# Designing a nanobody against subtilisin inhibitor 1

The target is subtilisin inhibitor 1 from Triticeae.

Target sequence: MSTAKTSWPEVVGWPAAQAVTQVGTDRPDVAIEVLPSGTNVTPGFSNKRVRVFFDGTGSVEATPTVG

Starting nanobody, numbered sequentially along the chain: DVQLVESGGGLVQPGGSLRLSCAYSGSTSRLIIVDWYRQAPGKERELVAGIIIGFEGGADSTNYADSVKGRFTISRDSAKNTVYLQMNSLKPEDTAVYYCNALMERGSRAYAYWGQGTQVTVSS

Computed backbone of the complex, before any changes:
Amino acid sequence: MSTAKTSWPEVVGWPAAQAVTQVGTDRPDVAIEVLPSGTNVTPGFSNKRVRVFFDGTGSVEATPTVG
Amino acid sequence: DVQLVESGGGLVQPGGSLRLSCAYSGSTSRLIIVDWYRQAPGKERELVAGIIIGFEGGADSTNYADSVKGRFTISRDSAKNTVYLQMNSLKPEDTAVYYCNALMERGSRAYAYWGQGTQVTVSS
């Protein structure tokens, strides 16, 4: 059964572009949304989506996860 | 397909200046963040400067590595699809290949791209 990666705690604090690269490498099947800190998002779950939130320095502020 | 092309590198004496350009192409992509990195021989690639593009009338935000603050300035010209790195007061320690790295949005999805790099050599 699938053991595909669903969480990237290791990219917290990375430049957002590097995190997007890592997520895309690990999961080429998912869409990657990149959002400023505090952006409101539509509720719901998708197994084909990862959201990456970045702070005012362009660094990833929270663990990206599939959802 | 998005292409990033760096230019403006070269050989310069200590104390001199260079301006690097990162030109990007791509018909429907929106620029989110551009970072400049550099890699000297035998060293890891390191972040030098970044610019976060202001969204919907917001101001751009810039950030710099401590080693270049006060000497390097990142800026952009949206009409020319180009981000610049102005490098002043260059030192031999700034010798490296410089890369731009762009985070762009196309169709509500983000993608990251690297250029091929441009060599900067500061010779004492």

All structures and binding effects described here are computed, not measured.

## 1. Position 52

Is the design with I to V at position 52 better, worse or a tie?

Prediction: Far better. In CDR2, isoleucine rests on target F54, G56, T57 and G58. Valine keeps F54 and T57, while binder I33 reaches target G58 and the hydrogen bond to target Q18 passes from binder Y37 to N101. The shorter side chain probably lets its neighbours settle closer. This design becomes the parent.

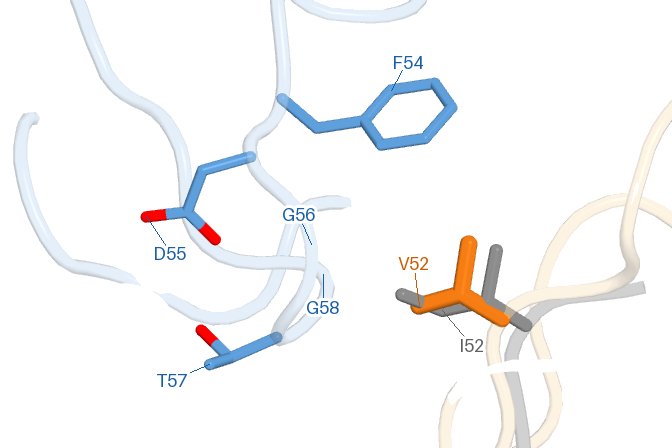
I to V at position 52, with the old side chain gray, the new one orange and target F54, D55, G56, T57 and G58 blue. The close-ups each come from a single predicted structure, whose polar contacts are dashed; the text follows the consensus of the predictions, so the two can differ.

## 2. Position 103

How does L to F at position 103 affect binding?

Prediction: Greatly impaired binding. This CDR3 leucine sits against target A16, A17, V20 and V34. With phenylalanine, no reliable pose emerges, suggesting that this hydrophobic patch lacks room for a rigid ring. The parent stays.

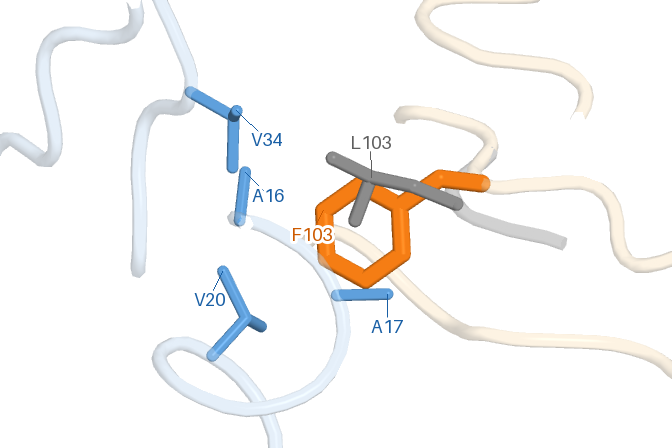
L to F at position 103, with target A16, A17, V20 and V34.

## 3. Positions 28, 29 and 55

Do T to G at position 28, S to Y at position 29 and F to R at position 55 enhance or reduce affinity?

Prediction: Expected to enhance it. CDR1 positions 28 and 29 have no stable target contact before or after. In CDR2, R55 grazes target V34, where phenylalanine made no lasting contact. Binder S61 gains a hydrogen bond to the target G56 backbone, while binder V52 eases off target F54. No single mutation can be credited, and all three enter the parent.

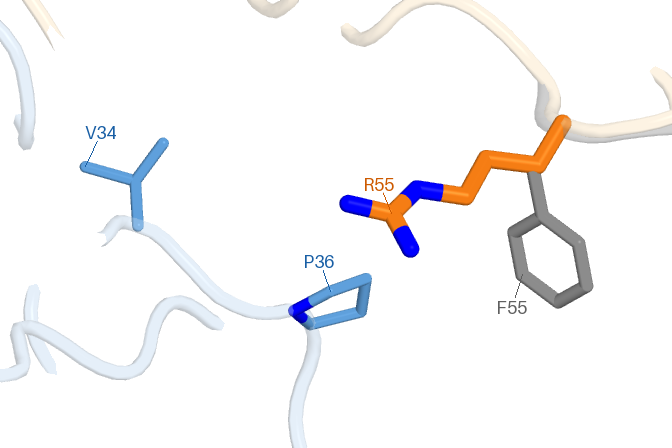
F to R at position 55, with target V34 and P36.

## 4. Positions 52, 108 and 111

Better, worse or tie: V to G at position 52, S to H at position 108 and Y to L at position 111?

Prediction: Far worse. In the parent, V52 skims target F54 through G58, S108 skims target I32 and E33, and Y111 skims target V20. The new design cannot be placed with confidence. Glycine may leave a gap or loosen CDR2, but its effect is not isolated. The parent stays.

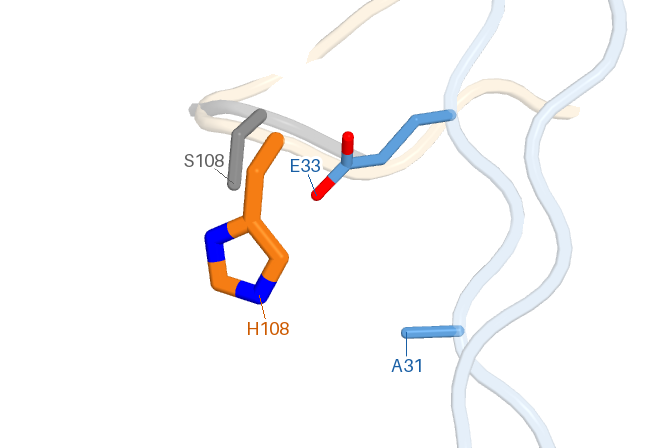
S to H at position 108, laid onto the parent's pose, with target A31 and E33.

## 5. Positions 32, 52 and 110

What happens to binding with I to V at position 32, V to F at position 52 and A to T at position 110?

Prediction: Greatly impaired binding. The pose shifts. Binder V32 keeps target V34 but loses F54, and binder F52 now presses on target V34, P36 and F54. T110 loses alanine's backbone hydrogen bond with target I32. Added bulk at 52 or 110 may push the nanobody out of register. None of these mutations is kept.

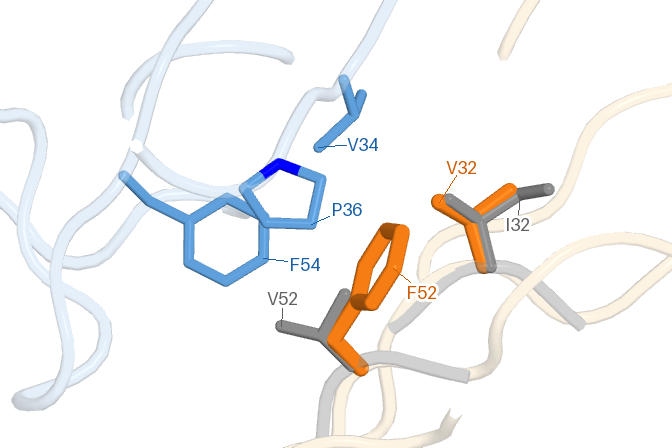
V to F at position 52 and I to V at position 32, with the parent laid onto the new pose beside target V34, P36 and F54.

## 6. Position 56

Is E to D at position 56 affinity-enhancing or affinity-reducing?

Prediction: Expected to be neither. Neither acid holds a contact with the target, so shortening this CDR2 side chain plausibly costs little. Binder V52 regains target F54 without evident benefit. The parent keeps glutamate.

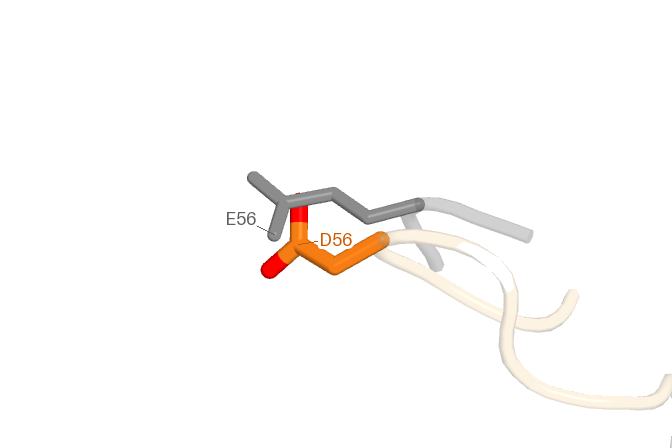
E to D at position 56, with no target residue near enough to draw.

## 7. Positions 101 and 103

Is the design with N to L at position 101 and L to V at position 103 better, worse or a tie?

Prediction: Far worse. In CDR3, L101 settles on target A17, which asparagine only brushed. V103 keeps target A17 and V34 but gives up A16 and V20, and binder S61 loses its hydrogen bond. Valine may underfill the patch, although either mutation could be responsible. The parent stays.

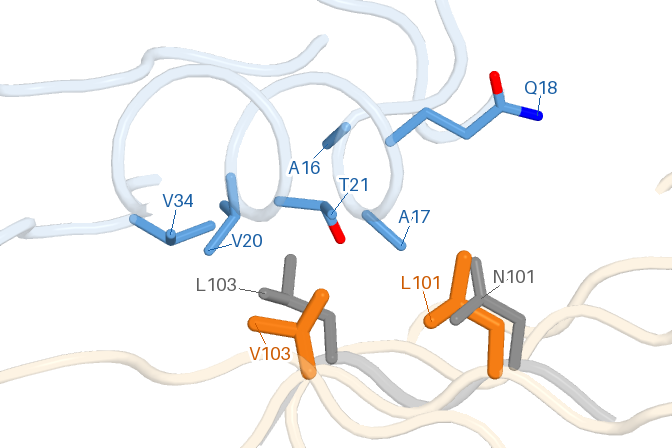
L to V at position 103 and N to L at position 101, with target A16, A17, Q18, V20, T21 and V34.

## 8. Position 109

What is the binding outcome of R to W at position 109?

Prediction: Impaired binding. Both CDR3 side chains lie against target A31, so the contacts do not explain the loss. Arginine's charge or flexibility may matter, and it is retained.

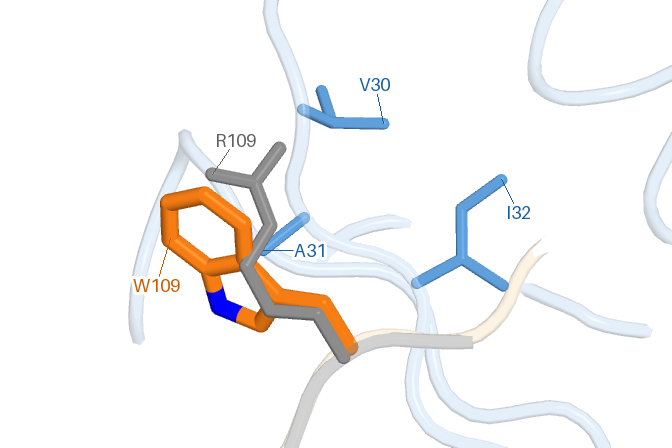
R to W at position 109, with target V30, A31 and I32.

## 9. Positions 32 and 35

Should I to V at position 32 with D to E at position 35 raise or lower affinity?

Prediction: Expected to do neither. In CDR1, valine holds target V34 and F54 as isoleucine does. Glutamate keeps aspartate's faint contact with target P15 and also grazes T57. Both mutations preserve side-chain chemistry, which fits the outcome. Neither is carried forward.

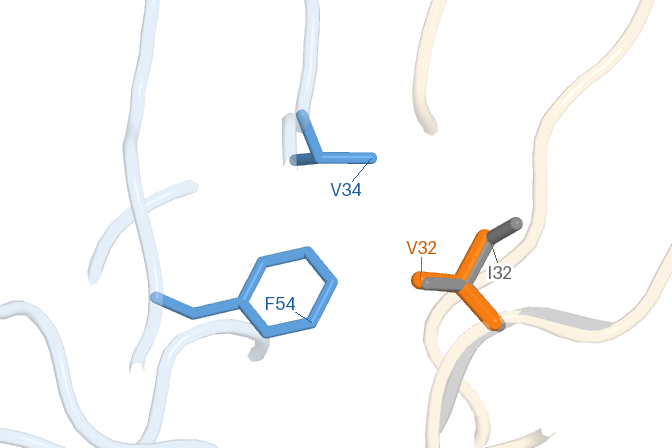
I to V at position 32, with target V34 and F54.

## 10. Position 32

Better, worse or tie: I to L at position 32?

Prediction: Worse. Leucine keeps target V34 but loses F54. Binder S61 also loses its hydrogen bond, and binder A110 its packing against target I32. Leucine and isoleucine are the same size, so branching next to the backbone probably suits this spot. The parent stays.

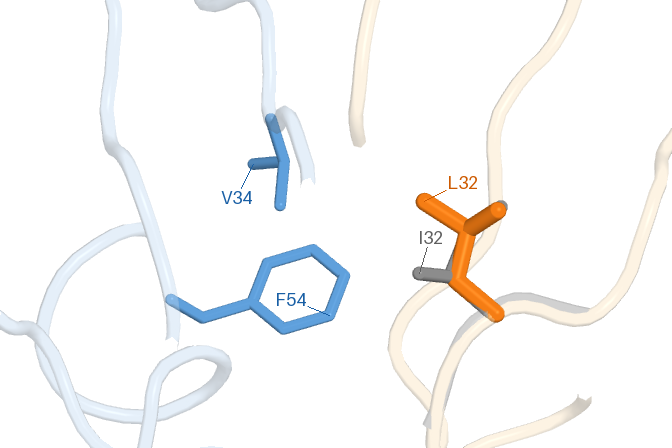
I to L at position 32, with target V34 and F54.

## 11. Positions 35, 108 and 110

How does binding respond to D to E at position 35, S to I at position 108 and A to S at position 110?

Prediction: Greatly impaired binding. Positions 35 and 108 keep their glancing contacts. S110 retains the backbone pairing with target I32 and adds a hydrogen bond to the target V34 backbone, but loses alanine's packing against I32. A hydroxyl may be costly to bury here, though serine is not tested alone. The parent stays.

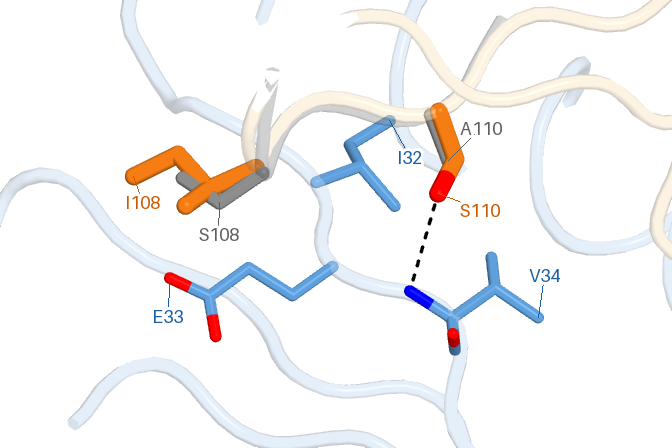
A to S at position 110 and S to I at position 108, with target I32, E33 and V34.

## 12. Positions 32 and 112

Are I to V at position 32 and A to V at position 112 together affinity-enhancing or affinity-reducing?

Prediction: Expected to be enhancing. Position 32 keeps target V34 and F54. In CDR3, A112 reaches only A17 on the target helix, whereas valine also reaches V20. Binder V52 regains target F54, and binder R55 gains a hydrogen bond to the target V34 backbone. Fuller hydrophobic packing on the helix is a plausible cause, but neither mutation is isolated. Both enter the parent.

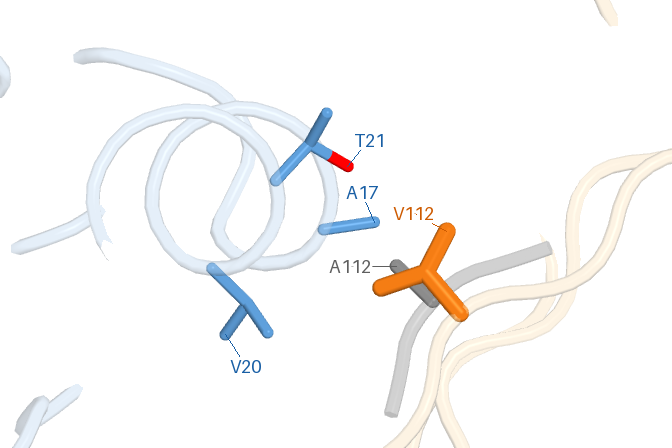
A to V at position 112, with target A17, V20 and T21.

## 13. Position 105

Does E to D at position 105 rate as better, worse or a tie?

Prediction: A tie. Either CDR3 acid merely brushes target V34. Binder A110 gains target V20 while binder R55 loses its hydrogen bond, with no clear net effect. The parent stays.

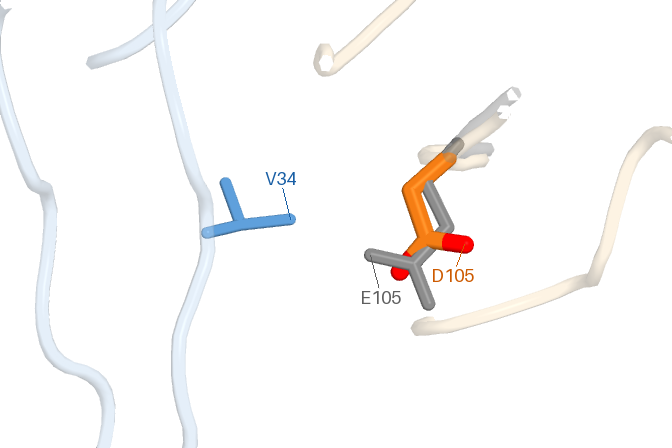
E to D at position 105, with target V34.

## 14. Position 108

What does S to N at position 108 do to binding?

Prediction: Essentially unchanged binding. Both small polar residues lightly touch target I32 and E33, suggesting that they are interchangeable at this edge of the interface. Serine stays.

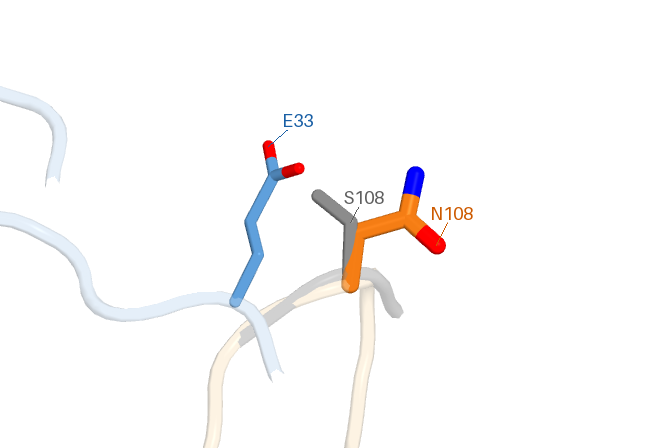
S to N at position 108, with target E33.

## 15. Positions 52, 105 and 112

Do V to G at position 52, E to L at position 105 and V to W at position 112 enhance or reduce affinity?

Prediction: Expected to reduce it sharply. No dependable pose is found. Glycine removes the side chain that meets target F54, leucine replaces an acid beside target V34, and tryptophan may crowd target A17 and V20. Their effects cannot be separated, and the parent stays.

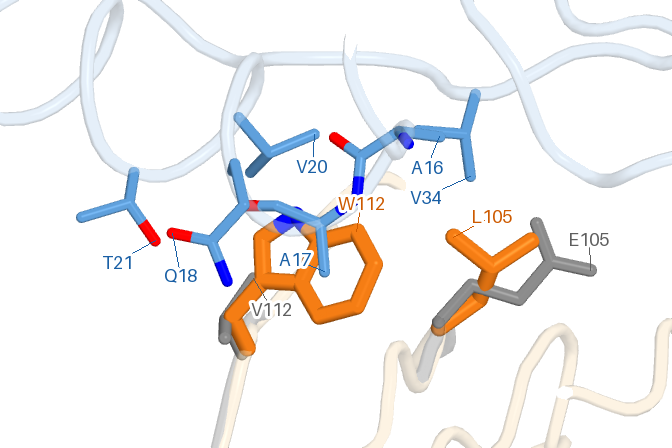
V to W at position 112 and E to L at position 105, laid onto the parent's pose, with target A16, A17, Q18, V20, T21 and V34.

## 16. Position 112

Better, worse or tie: V to F at position 112?

Prediction: Far worse. Valine fits against target A17 and V20, whereas phenylalanine leaves the design without a convincing pose. The space beside the helix appears too tight for an aromatic ring. Valine stays.

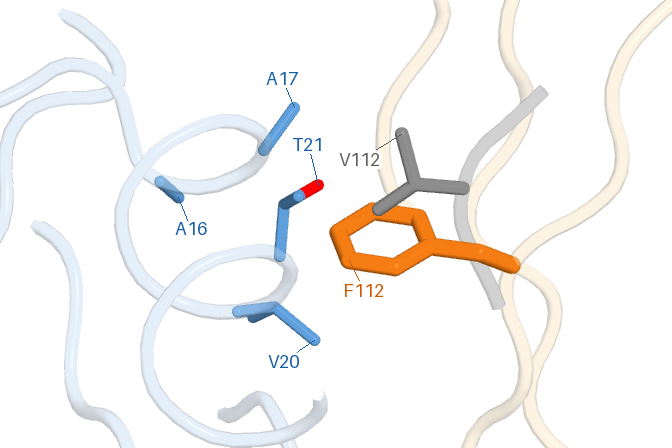
V to F at position 112, with target A16, A17, V20 and T21.

## 17. Position 55

How does R to K at position 55 affect binding?

Prediction: Essentially unchanged binding. Arginine hydrogen-bonds to the target V34 backbone and leans on target P36. Lysine keeps the positive charge but neither contact, while binder A110 gains target V20. Arginine's contacts therefore seem dispensable, though the parent stays.

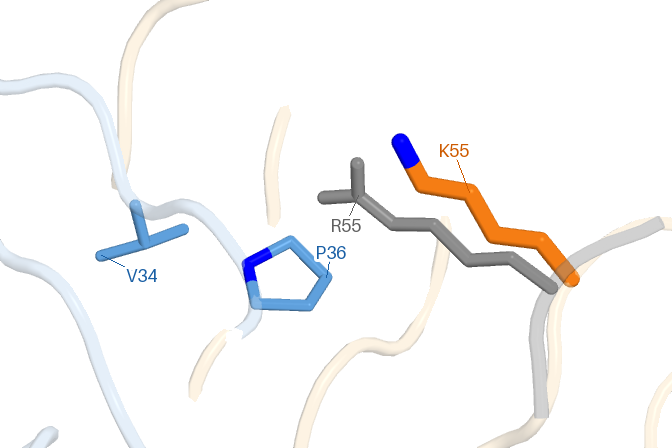
R to K at position 55, with target V34 and P36.

## 18. Positions 55, 110 and 112

Should R to F at position 55, A to S at position 110 and V to A at position 112 raise or lower affinity?

Prediction: Expected to lower it greatly. Binder F55 loses arginine's contacts, and A112 no longer reaches target V20. S110 adds hydrogen bonds to the backbone of target I32 and V34 but stops packing against I32. The new bonds apparently fail to offset the combined losses. None of the mutations is kept.

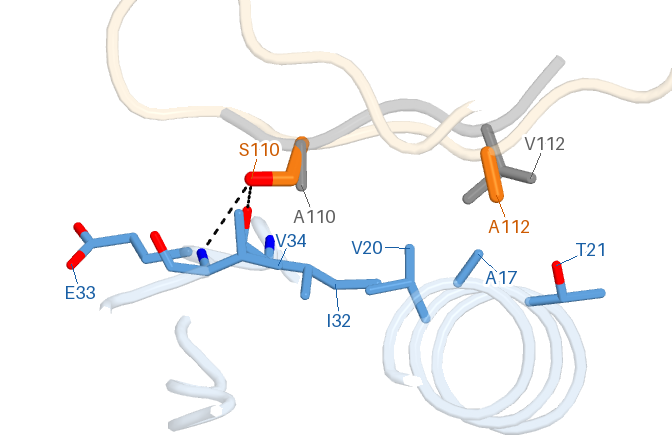
A to S at position 110 and V to A at position 112, with target A17, V20, T21, I32, E33 and V34.

## What the target favors

Design 12 is the best overall, with a confidently modelled interface and far better predicted binding than the start. Its mutated residues are G28, Y29, V32, V52, R55 and V112.

Final sequence: DVQLVESGGGLVQPGGSLRLSCAYSGSGYRLVIVDWYRQAPGKERELVAGIVIGREGGADSTNYADSVKGRFTISRDSAKNTVYLQMNSLKPEDTAVYYCNALMERGSRAYVYWGQGTQVTVSS

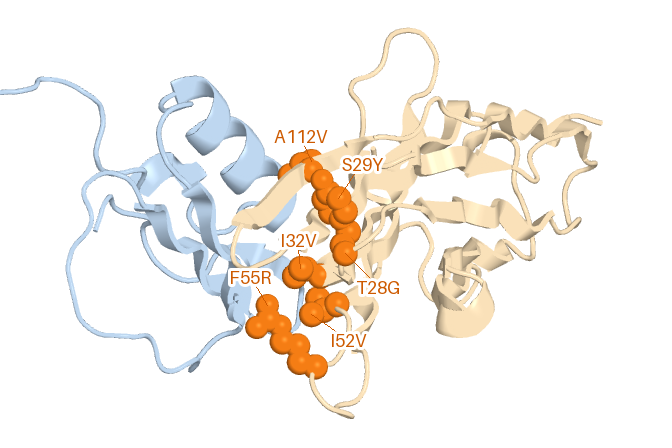
The whole final complex, with the target pale blue, the binder pale orange and side chains that differ from the start as orange spheres.

The predictions favor closely sized aliphatic side chains on the target's hydrophobic face. In CDR3, that means leucine at 103 against target A16, A17, V20 and V34, valine at 112 against the helix, and alanine at 110, whose backbone pairs with target I32. Around target F54, they favor valine at binder position 52 and valine or isoleucine at 32, alongside binder I33. Binder Y37, S61 and N63 supply hydrogen bonds to target Q18, G56 and T57 respectively, though these three and I33 are never varied.

Conservative mutations at binder positions 55, 56, 105 and 108 are predicted to matter little. The predictions argue against phenylalanine at 103 or 112, tryptophan at 109 and leucine at 32. With less certainty, because they appear only in combinations, glycine or phenylalanine at 52, valine at 103, serine or threonine at 110 and tryptophan at 112 are also best avoided. On this surface, a close fit appears to count for more than extra bulk or extra hydrogen bonds.